The target was a putative pre-16S rRNA nuclease from the Patescibacteria group, possibly a single domain of that protein.

Target sequence: MSDKIVKYLGIDWGEKRIGLSLGDSENKIAIPFKVVIEIDEILSAVKEEDIDEIIIGEPLAMNGDLTNKDKYLFFLEELRAEVDLPVKAFDERLSSKAADALSGDKKTKASRDAVAAMLILQSFFDRNL

Its binding site combined strand residues, including L22, D24 and I31 to F33, with a loop bearing E26, N27 and I29. Helices contributed E49 and a surface formed by S111, A114, V115 and M118.

The binder was a 91-residue minibinder that met this site with its first and third helices.

Starting sequence: SSSKKEERIAYIVRQIAQMLMKILMKLYMIFMRNGGKEKLRRFLLKLIEGFIKFLRKLLKFYKKKGNNKSIVRFLRRMISMAKRLKEFVEQ

In silico complex, binder last:
């Protein structure tokens, strides 16, 4: 019981697309997982992957776009209401810069959000585990 | 002492496996920055496959010894994560 591996879901929230990543407390390695568009897909992933904790990044430009900040906070409240597990907001401004440097053709553009979620979760591991 | 030496070796093995996985993730980031070129994708997939084979050899070794359940659990989990990364790269 005290030796339980904690399974993490990392989230990079966007208004149109949400990036997901996976990791655990034993390996301490985050990997990209998938990109979804609505909260029900996150709930399915939580159940399917036996997630214990959620780490969600705080957008770098929150105080620069009032409507985007409000939408993020609304999403966060909905997520916390729908899941019965800890949801921790994580300041990942350095990881956000690394994600913004990503560019590519159509084949890699859809993956960008999952990579951003991976960078968020990895930063959390590096600072807290 | 022989038990402590085996624990130290297992610790080093964990560190090497974690380091190799981190290197793979850095290579994946290079792949993403270069627009997902098919040659880079194939190269990365070969490296991930080689890493999985390496981890499986380690897993077989430690299962045969049967004296370190922690390293066996770690290796199984790392193999699972490497397989998921492979699937994501194949998309």
């Amino acid at each position: 019981m005290s030796d339980k591996i904690v399974k993490y879901l990392g989230i990079d929230w966007g208004e149109k697309r949400i990036g997901l990543s996976l990791g655990d407390s034993e390996n301490k390695i985050a990997i990209p997982f998938k990109v979804v568009i609505e909260i029900d897909e996150i709930l399915s992933a939580v159940k399917e992957e036996d997630i214990d904790e959620i780490i969600i990044g705080e957008p770098l430009a929150m105080n620069g776009d009032l409507t985007n900040k409000d939408k993020y906070l609304f999403f966060l409240e909905e997520l916390r209401a729908e899941v019965d597990l800890p949801v921790k907001a994580f300041d990942e401004r350095l990881s956000s810069k690394a994600a913004d440097a990503l560019s590519g053709d159509k084949k890699t553009k859809a993956s960008r959000d999952a990579v951003a979620a991976m960078l968020i979760l990895q930063s959390f591991f590096d600072r807290n585990l | 002492s022989s038990s402590k030496k085996e624990e130290r070796i297992a610790y080093i093995v964990r560190q090497i496996a974690q380091m190799l996985m981190k290197i793979l993730m850095k290579l994946y980031m290079i792949f993403m920055r270069n627009g997902g070129k098919e040659k880079l994708r194939r190269f990365l997939l070969k490296l991930i496959e080689g890493f999985i084979k390496f981890l499986r050899k380690l897993l077989k070794f430690y299962k045969k010894k049967g004296n370190n359940k922690s390293i066996v659990r770690f290796l199984r989990r790392m193999i699972s994560m490497a397989k998921r990364l492979k699937e994501f790269v194949e998309q």

All structures and binding effects described here were computational predictions, with no experimental measurements behind them. Each trial altered the best design so far and was compared with it.

## Trial 1: M78I

M78I, in the binder's third helix, was predicted to improve binding and was carried forward. Methionine had rested against target N27, which the shorter, branched isoleucine only grazed. Binder M81 now reached N27, binder M29 met target M118, and binder R77 exchanged a salt bridge with target D24 for one with E26, moving away from the like-charged K7. The benefit may have come from these neighboring adjustments.

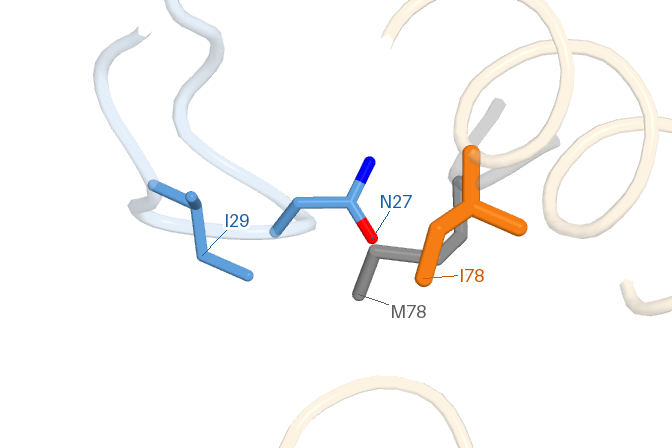
M78I near target N27 and I29, with the old side chain in gray, the new one in orange and target residues in blue. Only one of the repeated predictions is pictured each time, with dashes for its possible hydrogen bonds; only those that persist from model to model count as bonds in the text.

## Trial 2: F88M

With F88M, late in the third helix, the design was predicted to bind far worse, and the substitution was dropped. The phenylalanine ring had spanned target P32, F33, S111 and A114. Methionine retained only P32 and S111, suggesting that a flexible, nonpolar chain could not replace the ring's broad coverage.

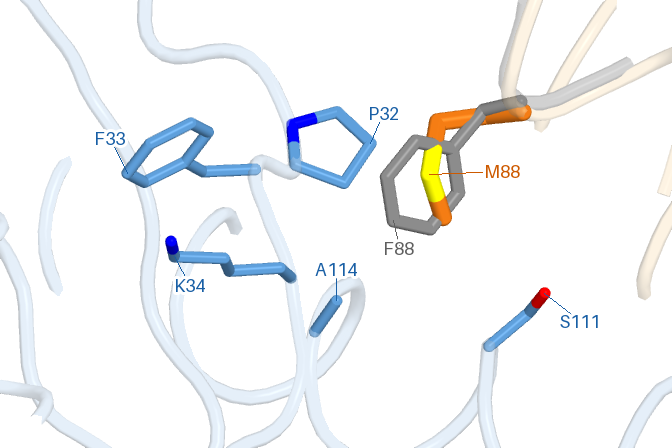
F88M beside target P32, F33, S111 and A114.

## Trial 3: F74W/R84I

The third-helix pair F74W/R84I left predicted binding about the same and was not kept. Tryptophan preserved the contacts with target E26 and N27 and added a hydrogen bond to N27. Isoleucine gave up arginine's salt bridge to target E49 and its contact with L22, lying against I31 and F33 instead. Gains and losses may have canceled, but the two effects could not be separated.

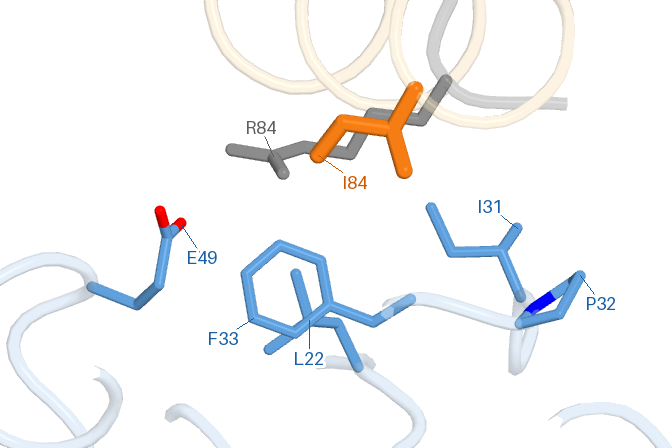
R84I among target L22, I31, F33 and E49.

## Trial 4: R77K

R77K, also in the third helix, was predicted to weaken binding greatly and was discarded. Arginine had formed a salt bridge with target E26, whereas lysine merely brushed D24 and N27. Positive charge alone was apparently insufficient, perhaps because this polar patch suited arginine's longer reach and its ability to donate hydrogen bonds in several directions.

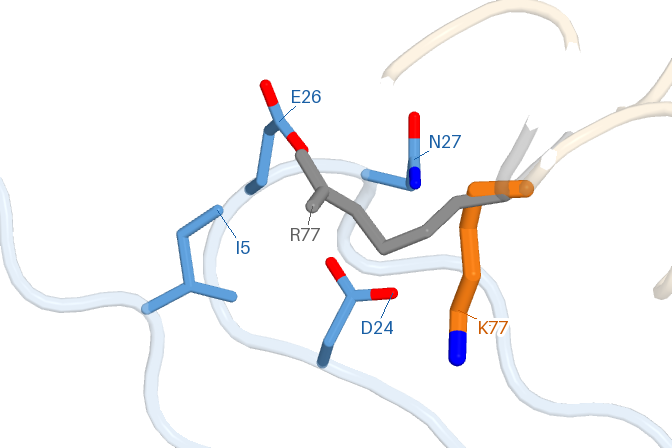
R77K near target D24, E26 and N27.

## Trial 5: F74A

F74A made little difference to predicted binding, so phenylalanine stayed. Alanine lost most of the ring's contact with target E26 and N27, and binder R77 drew close to target K7. The ring evidently contributed little against this polar loop.

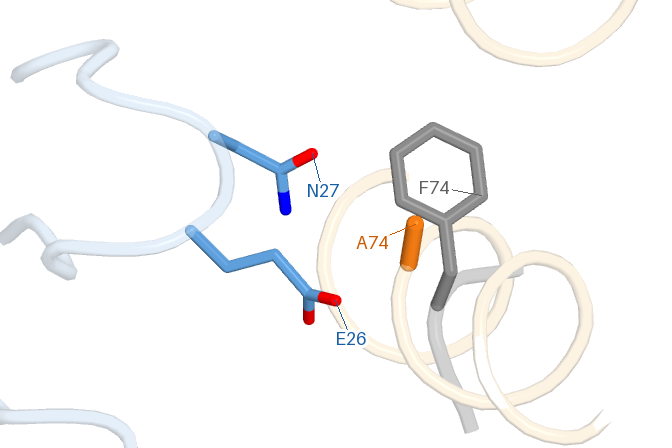
F74A opposite target E26 and N27.

## Trial 6: L85D

The third-helix substitution L85D was predicted to impair binding and was set aside. Leucine had lightly touched target P32, while aspartate lay against I31, a nonpolar partner that could not compensate for its charge. Binder Q18 gained contacts with the target loop, but binder M25, Y28 and M29 each lost a nonpolar contact. The misplaced charge may have unsettled the surrounding packing.

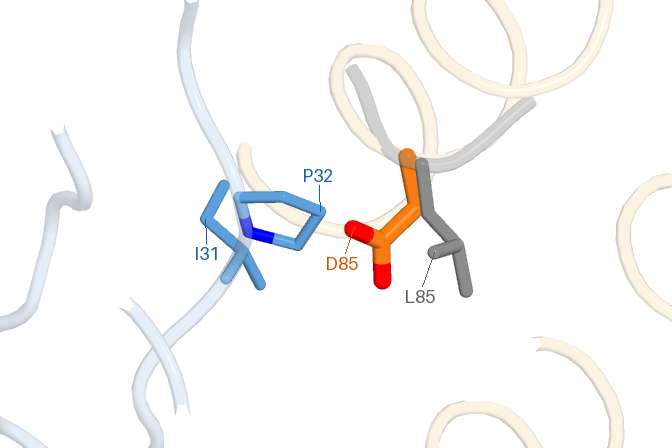
L85D next to target I31 and P32.

## Trial 7: F88L

F88L was far inferior by the score and was not retained. Leucine held on to target P32 but lost the ring's contacts with F33, S111 and A114. A new contact between binder R33 and target L102 apparently could not make up the difference.

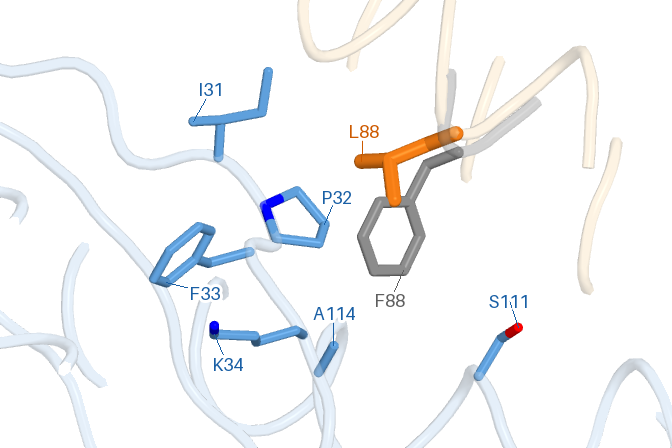
F88L with target P32, F33, S111 and A114.

## Trial 8: K22F/R77A

K22F/R77A was predicted to diminish binding sharply and was abandoned. Binder K22, in the first helix, had lain against target I29, and R77 had paired with target E26. The altered binder could not be placed reliably on the target, so its contacts were unknown. Harm from removing arginine would agree with R77K, although K22F might also have contributed.

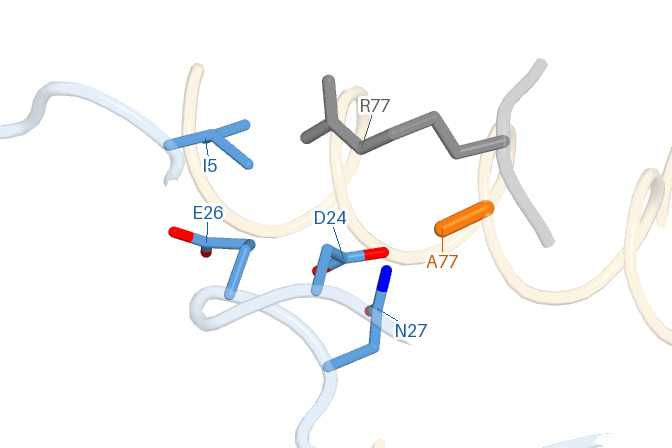
R77A near target D24, E26 and N27.

## Trial 9: M32T

The design carrying M32T, in the first helix, was predicted to bind much worse, and methionine was kept. Its long side chain had reached target T108 and V115. Threonine made only glancing contact with L102 and T108, and was probably too short and polar to cover the nonpolar surface at V115.

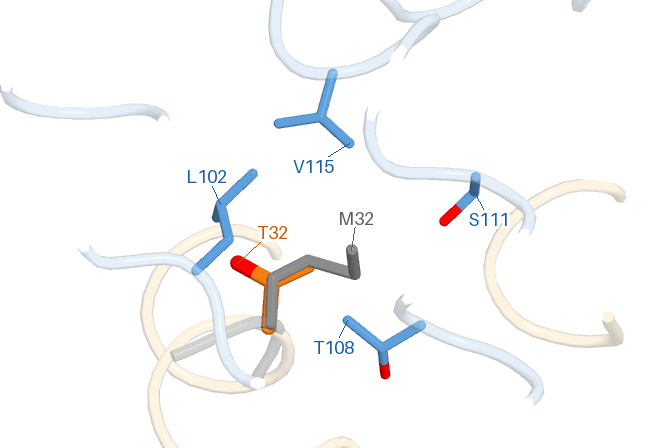
M32T facing target L102, T108, S111 and V115.

## Trial 10: F88I

F88I was predicted to weaken binding and was not adopted. Of the ring's target partners, isoleucine kept only P32. Binder R77 also lost its salt bridge to target E26 and approached K7. Like methionine and leucine, isoleucine seemed to surrender the ring's coverage without supplying another kind of interaction.

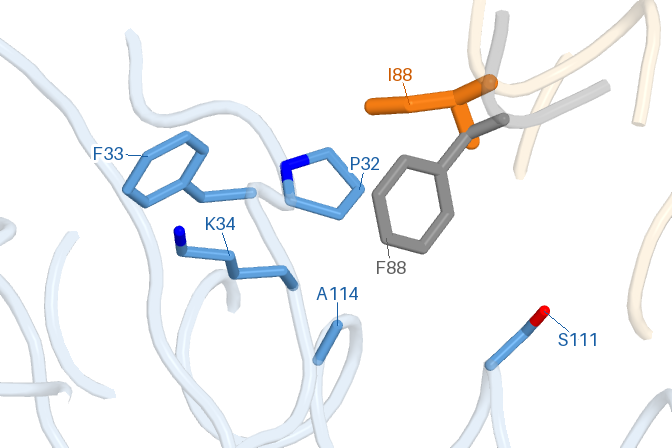
F88I alongside target P32, F33, S111 and A114.

## Trial 11: Y28I

Y28I, in the first helix, was inferior by the score, so tyrosine remained. Its ring had bridged target P32 and V115, while isoleucine made no lasting contact with the target. Binder F88 also lost touch with target F33. Although binder M25, R77 and L85 gained contacts, isoleucine appeared too short to join the strand and helix surfaces.

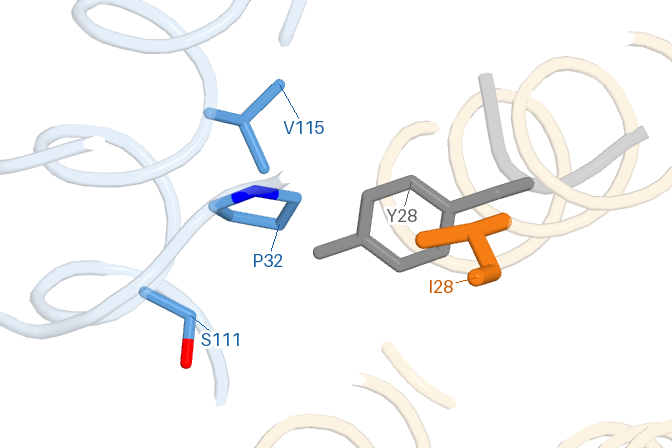
Y28I across from target P32, S111 and V115.

## Trial 12: M21I/R84M

Together, M21I/R84M were predicted to impair binding severely, and neither was carried forward. In the first helix, isoleucine scarcely reached target I29, where methionine had rested. At binder position 84, methionine preserved the contacts with target L22 and I31 but lost the salt bridge to E49. That bridge had been lost without a net penalty in trial 3, which cast suspicion on M21I without isolating it.

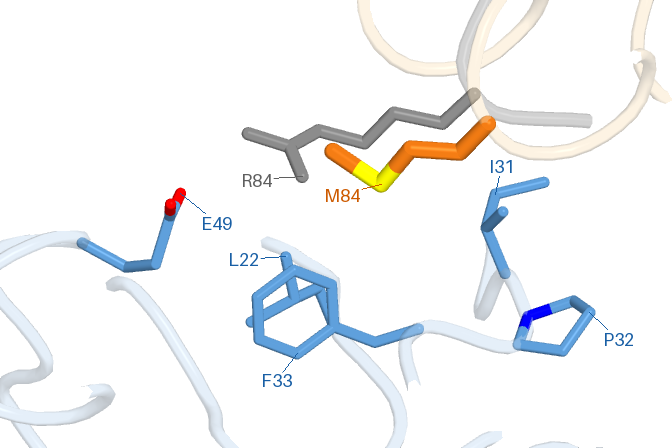
R84M among target L22, I31, F33 and E49.

## Trial 13: M81Y

Predicted binding was essentially unchanged by M81Y, in the third helix, and it was not kept. Methionine had contacted target N27, I29 and I31. Tyrosine lost I29 but reached G23 and D24, hydrogen bonding to both the backbone and side chain of D24. Meanwhile binder R77 lost its bridge to target E26 and neared K7, possibly offsetting the gain.

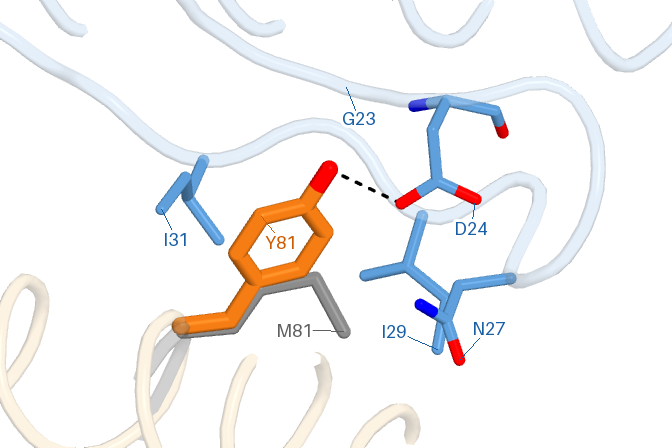
M81Y with target G23, D24, N27, I29 and I31.

## Trial 14: G36S

G36S, in a binder loop, was predicted to have little effect on binding, and glycine was retained. Glycine had skimmed target T108, and serine touched K107 and T108 just as lightly, consistent with a position at the rim of the interface.

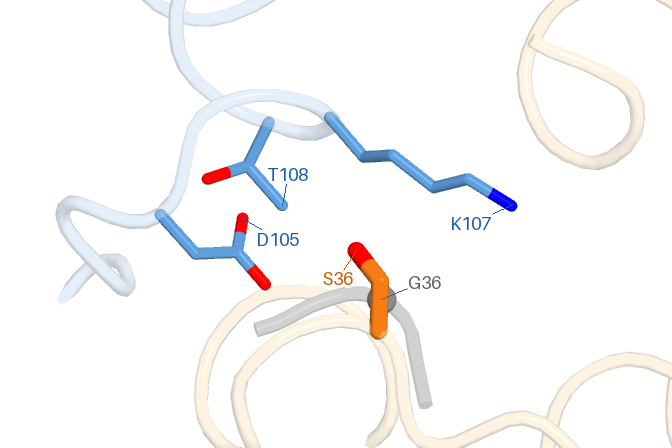
G36S near target K107 and T108.

## Trial 15: R84H

R84H was predicted to boost binding and joined M78I in the best design so far. Arginine had contacted target L22 and I31 and formed a salt bridge with E49. Histidine lay against L22 and F33 and hydrogen bonded to E49, while binder M25 lost contact with target M118. A compact, polar ring may have suited this mixed site by offering both a flat packing face and a partner for the carboxylate.

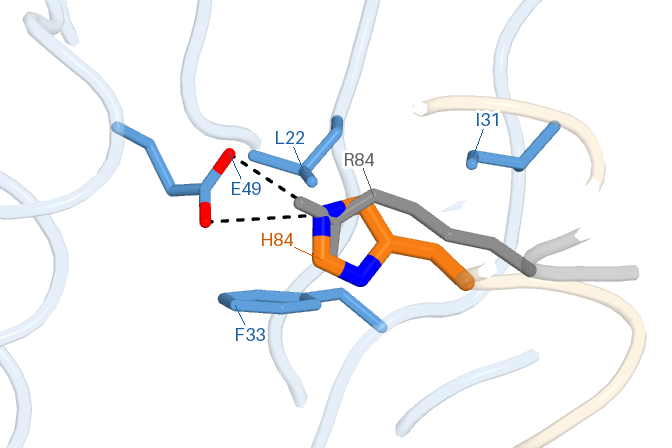
R84H among target L22, I31, F33 and E49.

## Trial 16: M21L/F88N

With M21L/F88N, the design was predicted to bind better, and both substitutions were carried forward. Leucine maintained methionine's contact with target I29. Asparagine gave up the ring's contacts with target S111 and A114, but stayed against P32 and hydrogen bonded to the backbone of P32 and F33. Binder M25 also gained contact with target P32 and M118, as binder M29 lost M118.

Asparagine's amide could satisfy exposed backbone groups, which the methionine, leucine and isoleucine side chains could not. This offered a plausible explanation, although neither substitution was tested alone.

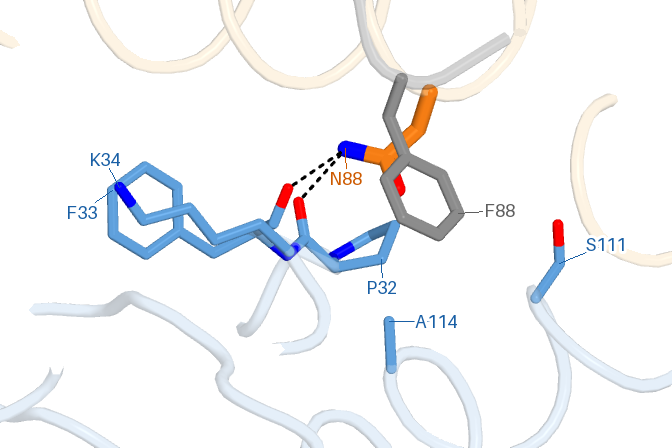
F88N beside target P32, F33, S111 and A114.

## Trial 17: R33Y/L85F

R33Y/L85F was predicted to diminish binding greatly and was discarded. In the first helix, tyrosine replaced a faint contact with target L102 by packing against A101 and L102 and hydrogen bonding to the backbone of A98. Phenylalanine added target I31 to leucine's contact with P32, while binder R77 lost its packing against target D24. These mostly added contacts did not explain the outcome, and neither substitution could be singled out.

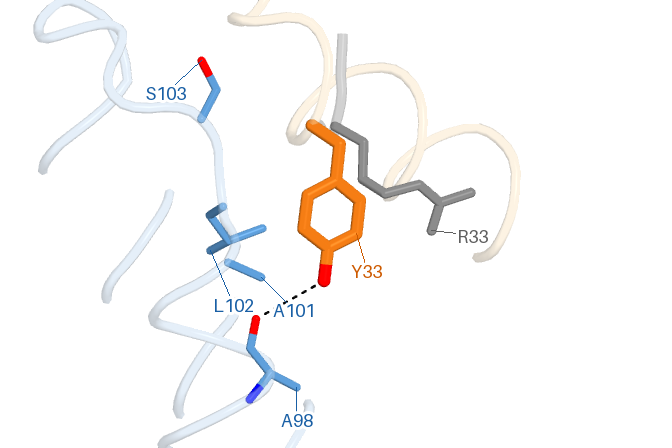
R33Y near target A98, A101 and L102.

## The resulting design

The best design overall came from trial 16 and carried M21L/M78I/R84H/F88N. It was predicted to bind far better than the starting design, with a confidently modelled interface.

Final sequence: SSSKKEERIAYIVRQIAQMLLKILMKLYMIFMRNGGKEKLRRFLLKLIEGFIKFLRKLLKFYKKKGNNKSIVRFLRRIISMAKHLKENVEQ

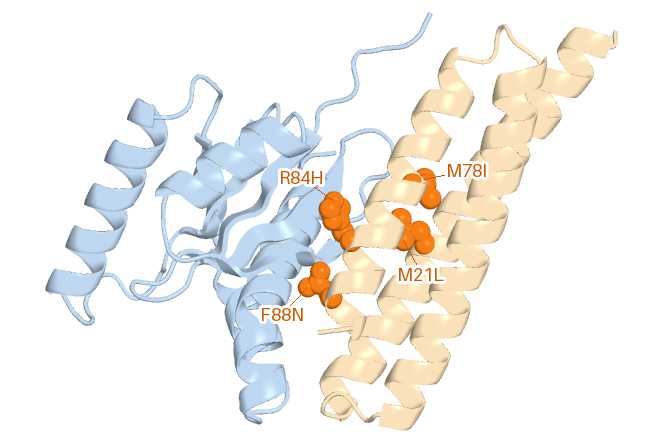
The final complex, with the target in pale blue, the binder in pale orange and the side chains that differ from the start as orange spheres.

On the binder's first helix, the predictions favored an aromatic ring at position 28 across target P32 and V115, and a long, nonpolar side chain at 32 reaching V115. Leucine or methionine at 21 covered target I29, with binder M25 and M29 completing the nonpolar face.

On the third helix, they favored arginine at 77 near target D24 and E26, isoleucine at 78, histidine at 84 between target L22, F33 and E49, and leucine at 85 against P32. Position 88 was served by a broad phenylalanine ring or, alongside L21, by an asparagine bonding to the target backbone. Binder positions 36, 74 and 81 tolerated the changes tried.

The predictions argued against shorter, branched residues at binder positions 28 and 32, lysine at 77, a negative charge at 85, and nonpolar, nonaromatic side chains at 88. They favored matching each side chain to its patch of the target over simply adding contacts.